The target is a FixH family protein from Bacillaceae, and the sequence used may be just one domain of it.

Target sequence: MKKMNRWIPFLIMTIALTACGDREQHAEHKEKKEVSTEMLEVQLHGPDTLVKSETGHFEAVVIQGDEKVEDAEEVEFEIWLEGAKETSINLEAENEGNGVYSVKHSFEQEGEYIVQSHVTARDMHTMPTKKVIVSNE

Starting nanobody, numbered sequentially rather than by an antibody scheme: QVQLVESGGGLVQVGGSLRLSCVVSGSIGYIYKMGWYRQAPGKRREMVADIRSTGRKKYAGSVKGRFTISRDNAKKTSYLQMNNVKPEDTGVYYCRLAGPFTYWGQGTQVTVSS

Folding the sequences together gives this model.
Amino acid sequence: MKKMNRWIPFLIMTIALTACGDREQHAEHKEKKEVSTEMLEVQLHGPDTLVKSETGHFEAVVIQGDEKVEDAEEVEFEIWLEGAKETSINLEAENEGNGVYSVKHSFEQEGEYIVQSHVTARDMHTMPTKKVIVSNE
Amino acid sequence: QVQLVESGGGLVQVGGSLRLSCVVSGSIGYIYKMGWYRQAPGKRREMVADIRSTGRKKYAGSVKGRFTISRDNAKKTSYLQMNNVKPEDTGVYYCRLAGPFTYWGQGTQVTVSS
């Protein structure tokens, strides 16, 4: 729940305040930090096919530039039967470290499913999809 | 151009109620999540509540049982019903949504007075 956001102030204050005190003018103390403008990249991995009731393991690898993003605000996976988005469910991902966020899910009916990761990080949201074909046997 | 417009903020007495609304205008694709954040003076912005397209809701612990989030997909609107408000609920409330991108509103002030 950190920074927001859409506004990046490079407005610099003068420095003259070695001792005085607090910083408070606005205690957001780190504000000379440079904010990357590179796009958030999410590589969505997982099986292309599964058998009904088999557990699938799906991962979103979250990267910005060369950085693995380990502090995504939220990563969730949305899964639905293709053509029937009103059937969608969402699953909260586990943060595995190294920019990897994962879920496990078993499909109890055959069909063609869409798995979409929803990644919110660095005040961006990216939601790549992949298809999973679930067969009876 | 997507815009989020909050309304319903203002002054409310401790123990009272207030309802915030956020209307999304402009052409946008699928809206996965709509939510509300707040920021008190001198503090970081924090999540208050959000609701996903499936209807699943999440609340900050400090507001559970007192606030209710809902959404009307046809009107592209989210609502935050604030009941039994407390002084610590004072702050600027921002609407946020996540769809193909993340969007923020400009905020509406809520002030709880005794």

The site lies mostly on strands, where the target presents an acidic stretch (E73, E74, E76, E78, E92) beside N90 and the loop residue S88. Next to it are H118 and the segment from D123 to M127. All structures are computed, and every effect on binding is inferred from them rather than measured.

Initially, the binder's K33, R52, R56, K58 and R96 form salt bridges with the target's acids, while its Y30 and Y32 hydrogen-bond to target E78 and E76. Each trial alters the binder and is compared with the baseline, the best design so far.

Trial 1 combines T54→N in CDR2 with P100→G in CDR3 and is expected to help. T54 lay against target S88 and N90, hydrogen-bonding to N90; asparagine keeps that bond and adds bonds to S88, including its backbone. P100 rested on target M127, whereas glycine, which has the backbone NH that proline lacks, forms a backbone hydrogen bond with target H125. These gains may outweigh the bonds that binder Y37, R56 and R96 lose as the pose shifts. Both substitutions enter the baseline.

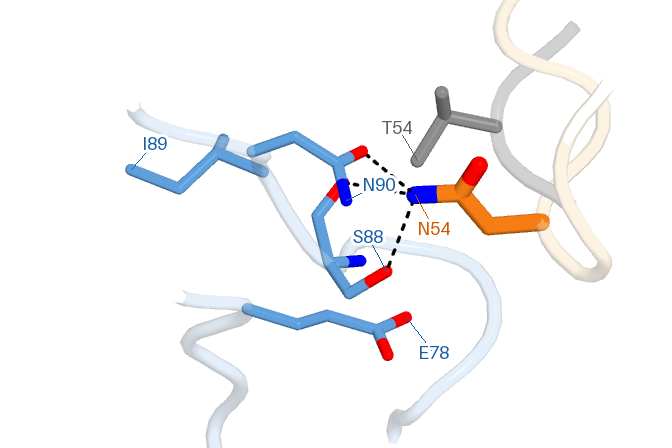
T54→N near target E78, S88, I89 and N90, with the old side chain gray, the new one orange and target residues blue. These views use one predicted model apiece and draw its polar contacts as dashes; some don't hold up in repeat predictions, and the text doesn't count them.

In trial 2, Y32→S in CDR1 with G100→S is expected to hurt badly. Y32 hydrogen-bonded to target E76 and N90 and lay against H118 and H125, a span serine cannot cover. A side chain at 100 might also disturb the backbone bond to H125. The variant cannot be placed reliably, and the baseline stands.

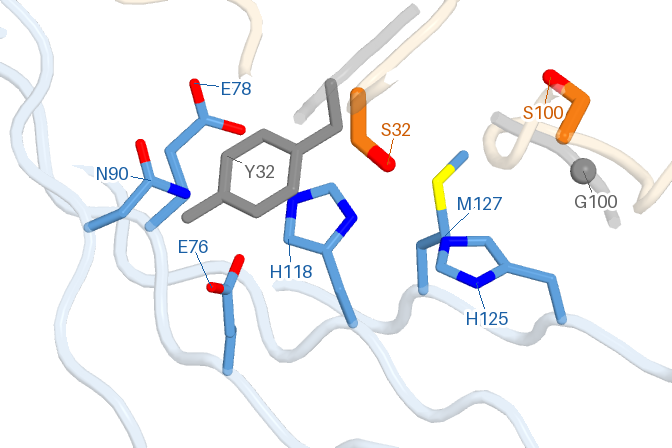
Y32→S and G100→S with target E76, E78, N90, H118, H125 and M127.

Trial 3 pairs Y32→S with R56→Q in CDR2, and the expected harm is large. Besides losing the tyrosine ring, the binder gives up a positive charge that lay against target N90, near the acids. No dependable pose emerges, so neither substitution can be assessed alone or is kept.

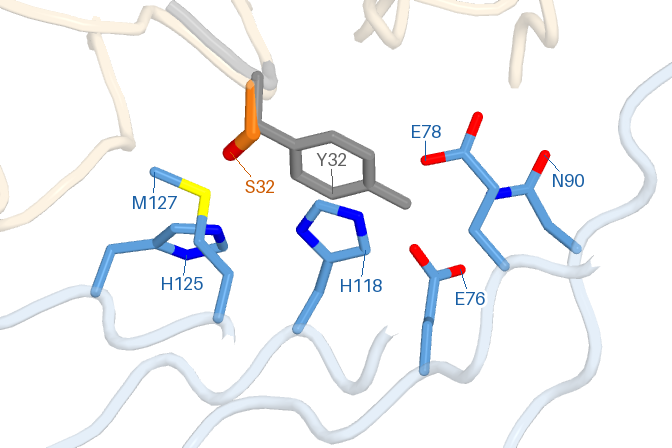
Y32→S laid onto the earlier pose, with target E76, E78, N90, H118, H125 and M127.

Y30→M in CDR1 and T102→Q in CDR3, tested in trial 4, are expected to hurt severely. Y30 hydrogen-bonded to target K85 and touched M127, and methionine has no hydroxyl for such a bond. T102 sat against target D123, bonded backbone to backbone, where the longer glutamine may fit poorly. The placement is too uncertain to show new contacts, and the pair is dropped.

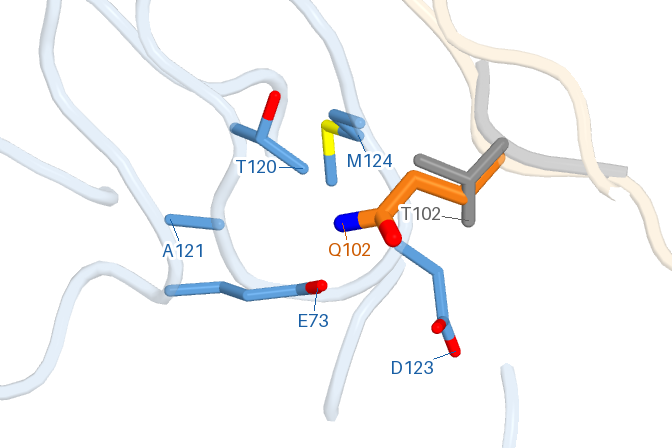
T102→Q laid onto the earlier pose, with target E73, T120, A121, D123 and M124.

Trial 5 introduces Y32→D and T102→Y, which are expected to do serious harm. Aspartate replaces the ring against target H118 and H125 with a negative charge near E76, while tyrosine adds bulk beside D123. Either could explain why the complex is not modelled with confidence. The baseline is unchanged.

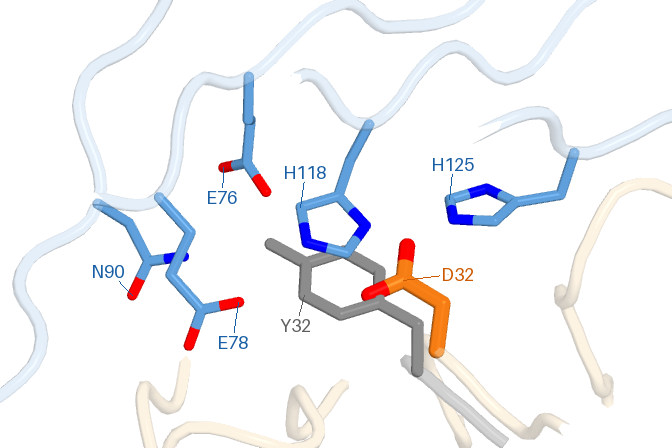
Y32→D laid onto the earlier pose, with target E76, E78, N90, H118 and H125.

On its own, T102→W in trial 6 is expected to hurt. Tryptophan touches target M124 and H125 as well as D123, but the backbone bond to D123 disappears. The pose shifts, binder G100 loses its bond to H125, and binder Y30 and Y32 move toward target E78. The extra surface apparently does not repay the lost backbone pairing, so threonine stays.

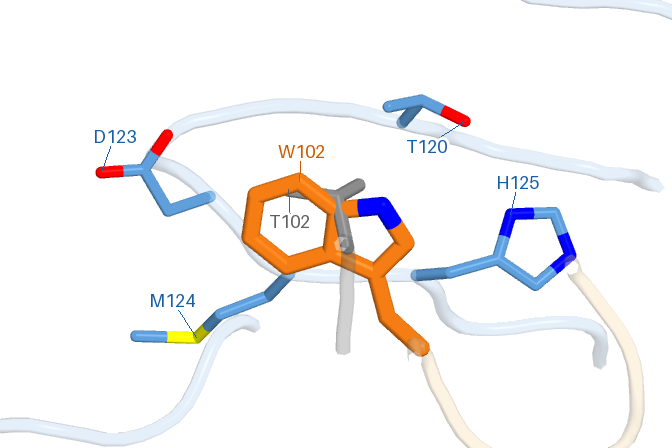
T102→W with target T120, D123, M124 and H125.

Trial 7 makes G29→E in CDR1 and A98→I in CDR3, and is expected to help. Position 29 has no lasting target contact before or after. Isoleucine lies against target H125 as alanine did, and plausibly covers more of the ring. In the shifted pose, binder Y30 gains a hydrogen bond to the H125 backbone and Y32 loses its bond to target N90. Both substitutions are carried forward, their separate effects unknown.

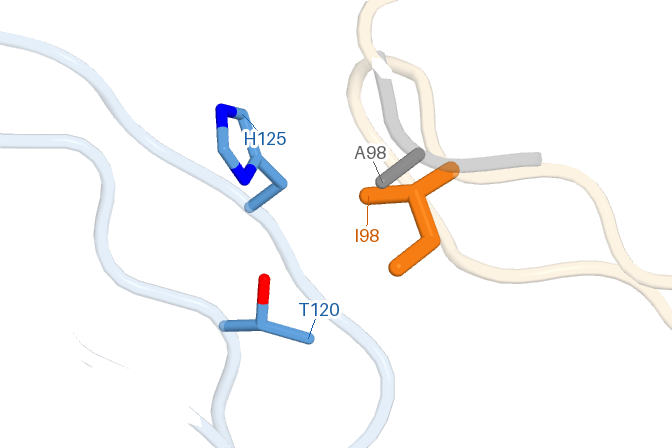
A98→I with target T120 and H125.

In trial 8, R52→A in CDR2 together with F101→I in CDR3 is expected to hurt. Alanine gives up the salt bridges R52 made with target E74 and E76. F101 nestled against target M39 and M124, flexible nonpolar partners that suit an aromatic ring, whereas isoleucine only grazes D123 and M124. The pose shifts, either loss could be responsible, and neither change is adopted.

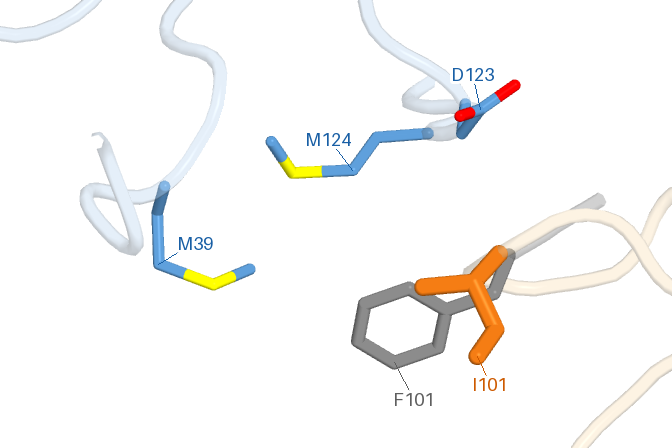
F101→I with target M39, D123 and M124.

Trial 9 tests the reversion N54→T, which is expected to hurt greatly. The hydrogen bonds to target S88 and N90 give way to a glancing contact with E78, and binder Y30 loses its bond to the H125 backbone. This single substitution supports keeping asparagine, whose amide reaches farther than threonine's hydroxyl and can both donate and accept hydrogen bonds.

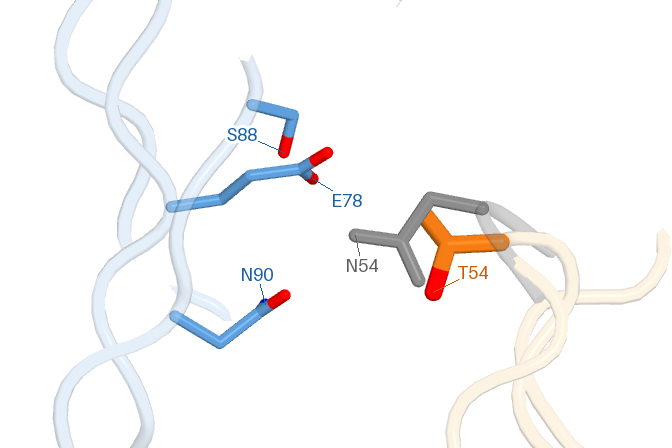
N54→T with target E78, S88 and N90.

When trial 10 combines N54→T with K58→R in CDR2, the expected harm is again large. Threonine holds no steady contact in place of the bonds to target S88 and N90. Arginine retains lysine's salt bridges to target E74 and E76 but not E92, and binder R52 loses its bridge to E74. Given trial 9, the reversion could account for the result. The variant is set aside.

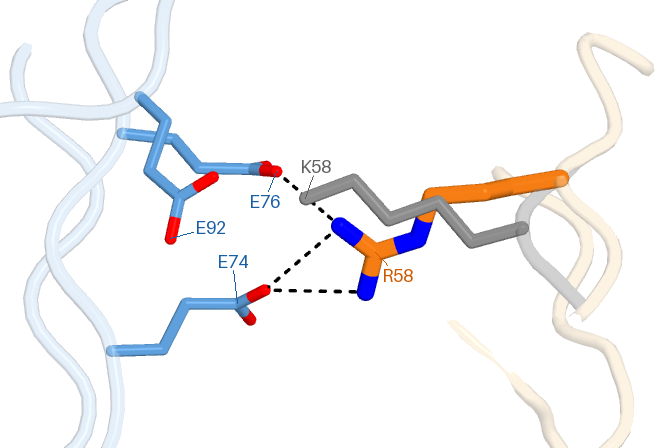
K58→R with target E74, E76 and E92.

Trial 11, T102→V, is expected to help. Valine has nearly the shape of threonine and preserves both the backbone bond and the close fit with target D123. The unchanged contacts do not explain the gain, though a small, branched, nonpolar side chain may be easier to bury here. V102 joins the baseline.

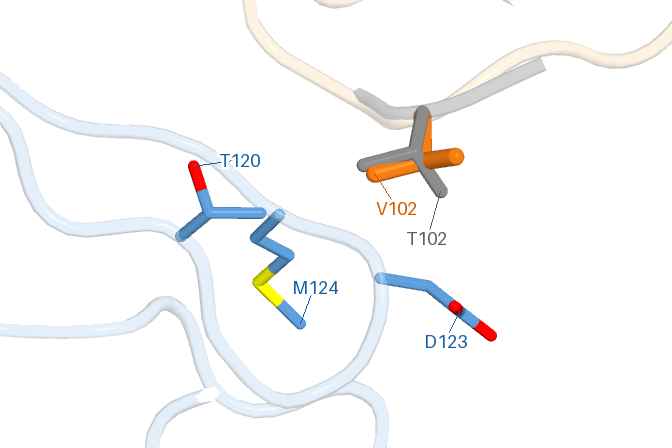
T102→V with target T120, D123 and M124.

Y32→R and F101→Y make up trial 12 and are expected to hurt heavily. Arginine would complement target E76 in charge, but it removes the aromatic ring from H118 and H125. Tyrosine adds a polar hydroxyl where phenylalanine met target M39 and M124. With no trustworthy pose, these explanations remain tentative, and both substitutions are discarded.

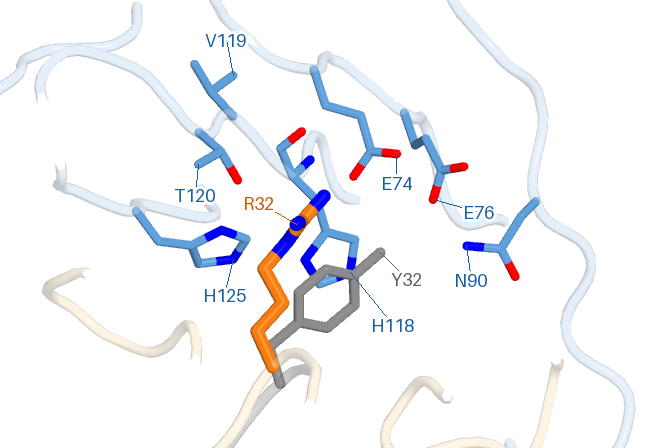
Y32→R laid onto the earlier pose, with target E74, E76, N90, H118, V119, T120 and H125.

Trial 13 applies Y32→H and K58→S, a pair expected to hurt. Histidine still lies against target H118 and H125, but hydrogen-bonds to H118 instead of E76. Serine, short and neutral, loses the salt bridges to target E74, E76 and E92. The smaller ring may be a partial stand-in for tyrosine, though its effect cannot be separated from the lost charge. The baseline holds.

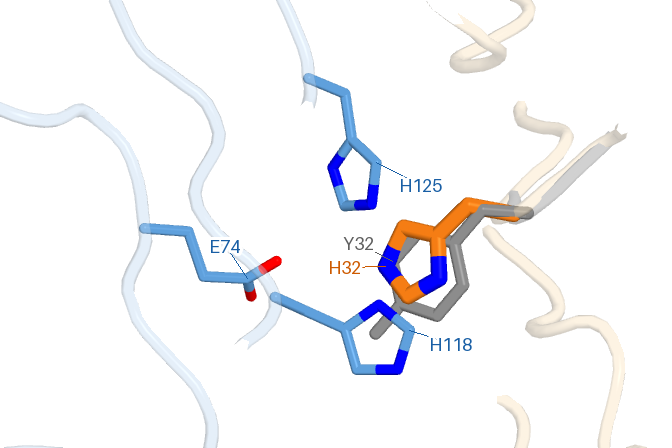
Y32→H with target E74, H118 and H125, the old binder laid onto the new pose.

For trial 14, Y30→H with F101→V, the expectation is substantial harm. Histidine keeps contact with target M127 but loses tyrosine's hold on H125, including the hydrogen bond to its backbone. Valine leaves target M39 and M124 and only brushes D123. New contacts from binder Y32, R52 and N54 around target S88 and N90 do not appear to compensate, and the pair is not retained.

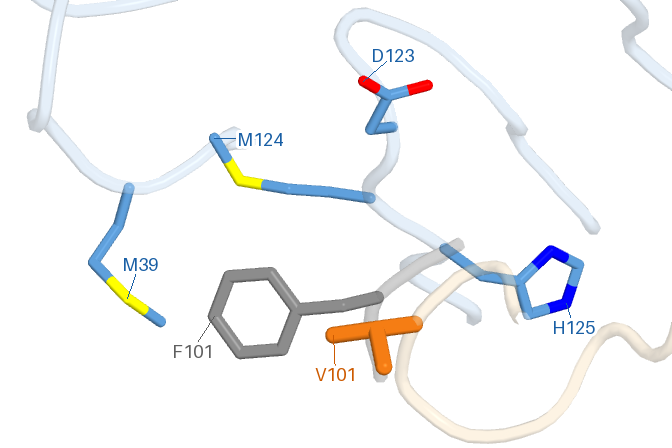
F101→V with target M39, D123, M124 and H125.

Trial 15 couples K58→R with V102→A and is expected to hurt. Arginine bridges to target E74 and E92 but misses E76. Alanine keeps the backbone bond and contact with target D123, though it offers less nonpolar surface than valine. Binder Y30 loses its bond to the H125 backbone, while binder Y32 and R96 gain bonds to target N90 and D123. The cause is not isolated, and the baseline remains.

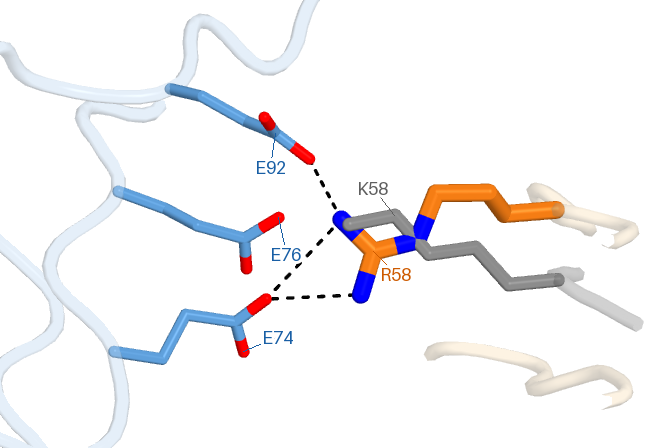
K58→R with target E74, E76 and E92.

In trial 16, R52→I with K58→R is expected to help. Isoleucine abandons the salt bridges to target E74 and E76 and only skims N90, while binder R56 loses its contact with N90. Arginine at 58 now retains lysine's bridges to target E74, E76 and E92. The contacts do not explain the gain, but removing R52 may relieve crowding among positive charges and leave R58 room to reach the acids. Both substitutions pass into the baseline.

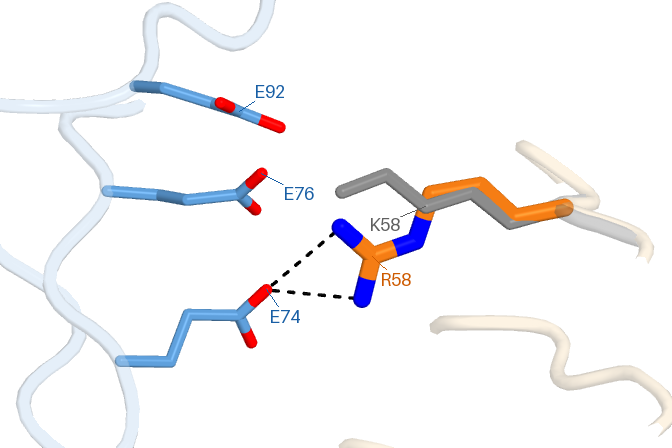
K58→R with target E74, E76 and E92, the old binder laid onto the new pose.

Trial 17 places G99→A and V102→I in CDR3 and is expected to hurt considerably. Position 99 hardly meets target H125 with either residue. Isoleucine still touches target D123 but lacks valine's backbone bond. Binder Y30 lets go of H125, and binder N54 trades a bond to target E78 for one to the S88 backbone. Despite added contacts with target N90, extra bulk at either position may push the loop out of register. Neither substitution is kept.

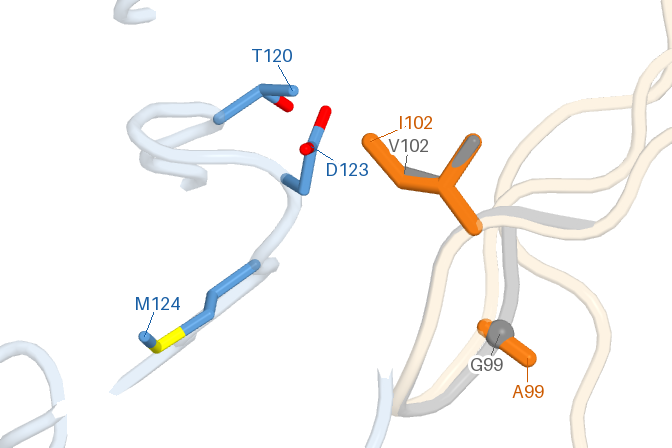
V102→I and G99→A with target T120, D123 and M124, the old binder laid onto the new pose.

The best design overall comes from trial 16 and carries G29→E, R52→I, T54→N, K58→R, A98→I, P100→G and T102→V. It is predicted to bind far better than the starting nanobody, with a confidently modelled interface.

Final sequence: QVQLVESGGGLVQVGGSLRLSCVVSGSIEYIYKMGWYRQAPGKRREMVADIISNGRKRYAGSVKGRFTISRDNAKKTSYLQMNNVKPEDTGVYYCRLIGGFVYWGQGTQVTVSS

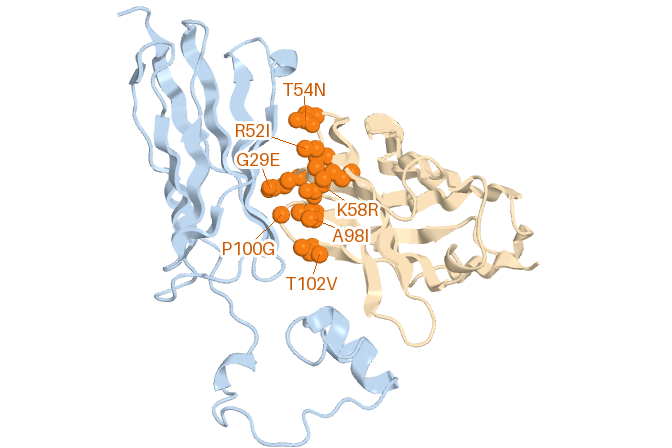
The final complex, with the target pale blue, the binder pale orange and the side chains that differ from the start as orange spheres.

For this target, the predictions favor a binder that answers the acidic strands with well-placed positive charge: K33, R56, R58 and R96 together engage target E73, E74, E76 and E92, while position 52 can be nonpolar when 58 is arginine. At binder position 54 they favor an asparagine amide bonding to target E78, S88 and N90. CDR3 does best when G100 and a compact V102 pair with the target backbone at H125 and D123, with I98 against H125 and the F101 ring against M39 and M124. The binder's Y30 and Y32 supply both rings and hydrogen bonds around target H118, H125, M127 and E76.

The predictions argue most directly against returning binder position 54 to threonine or putting tryptophan at 102. Every variant that replaces Y30, Y32 or F101, enlarges G99 or G100, or removes the charge at 56 or 58 also fares worse, although each carries a second substitution that may share the blame.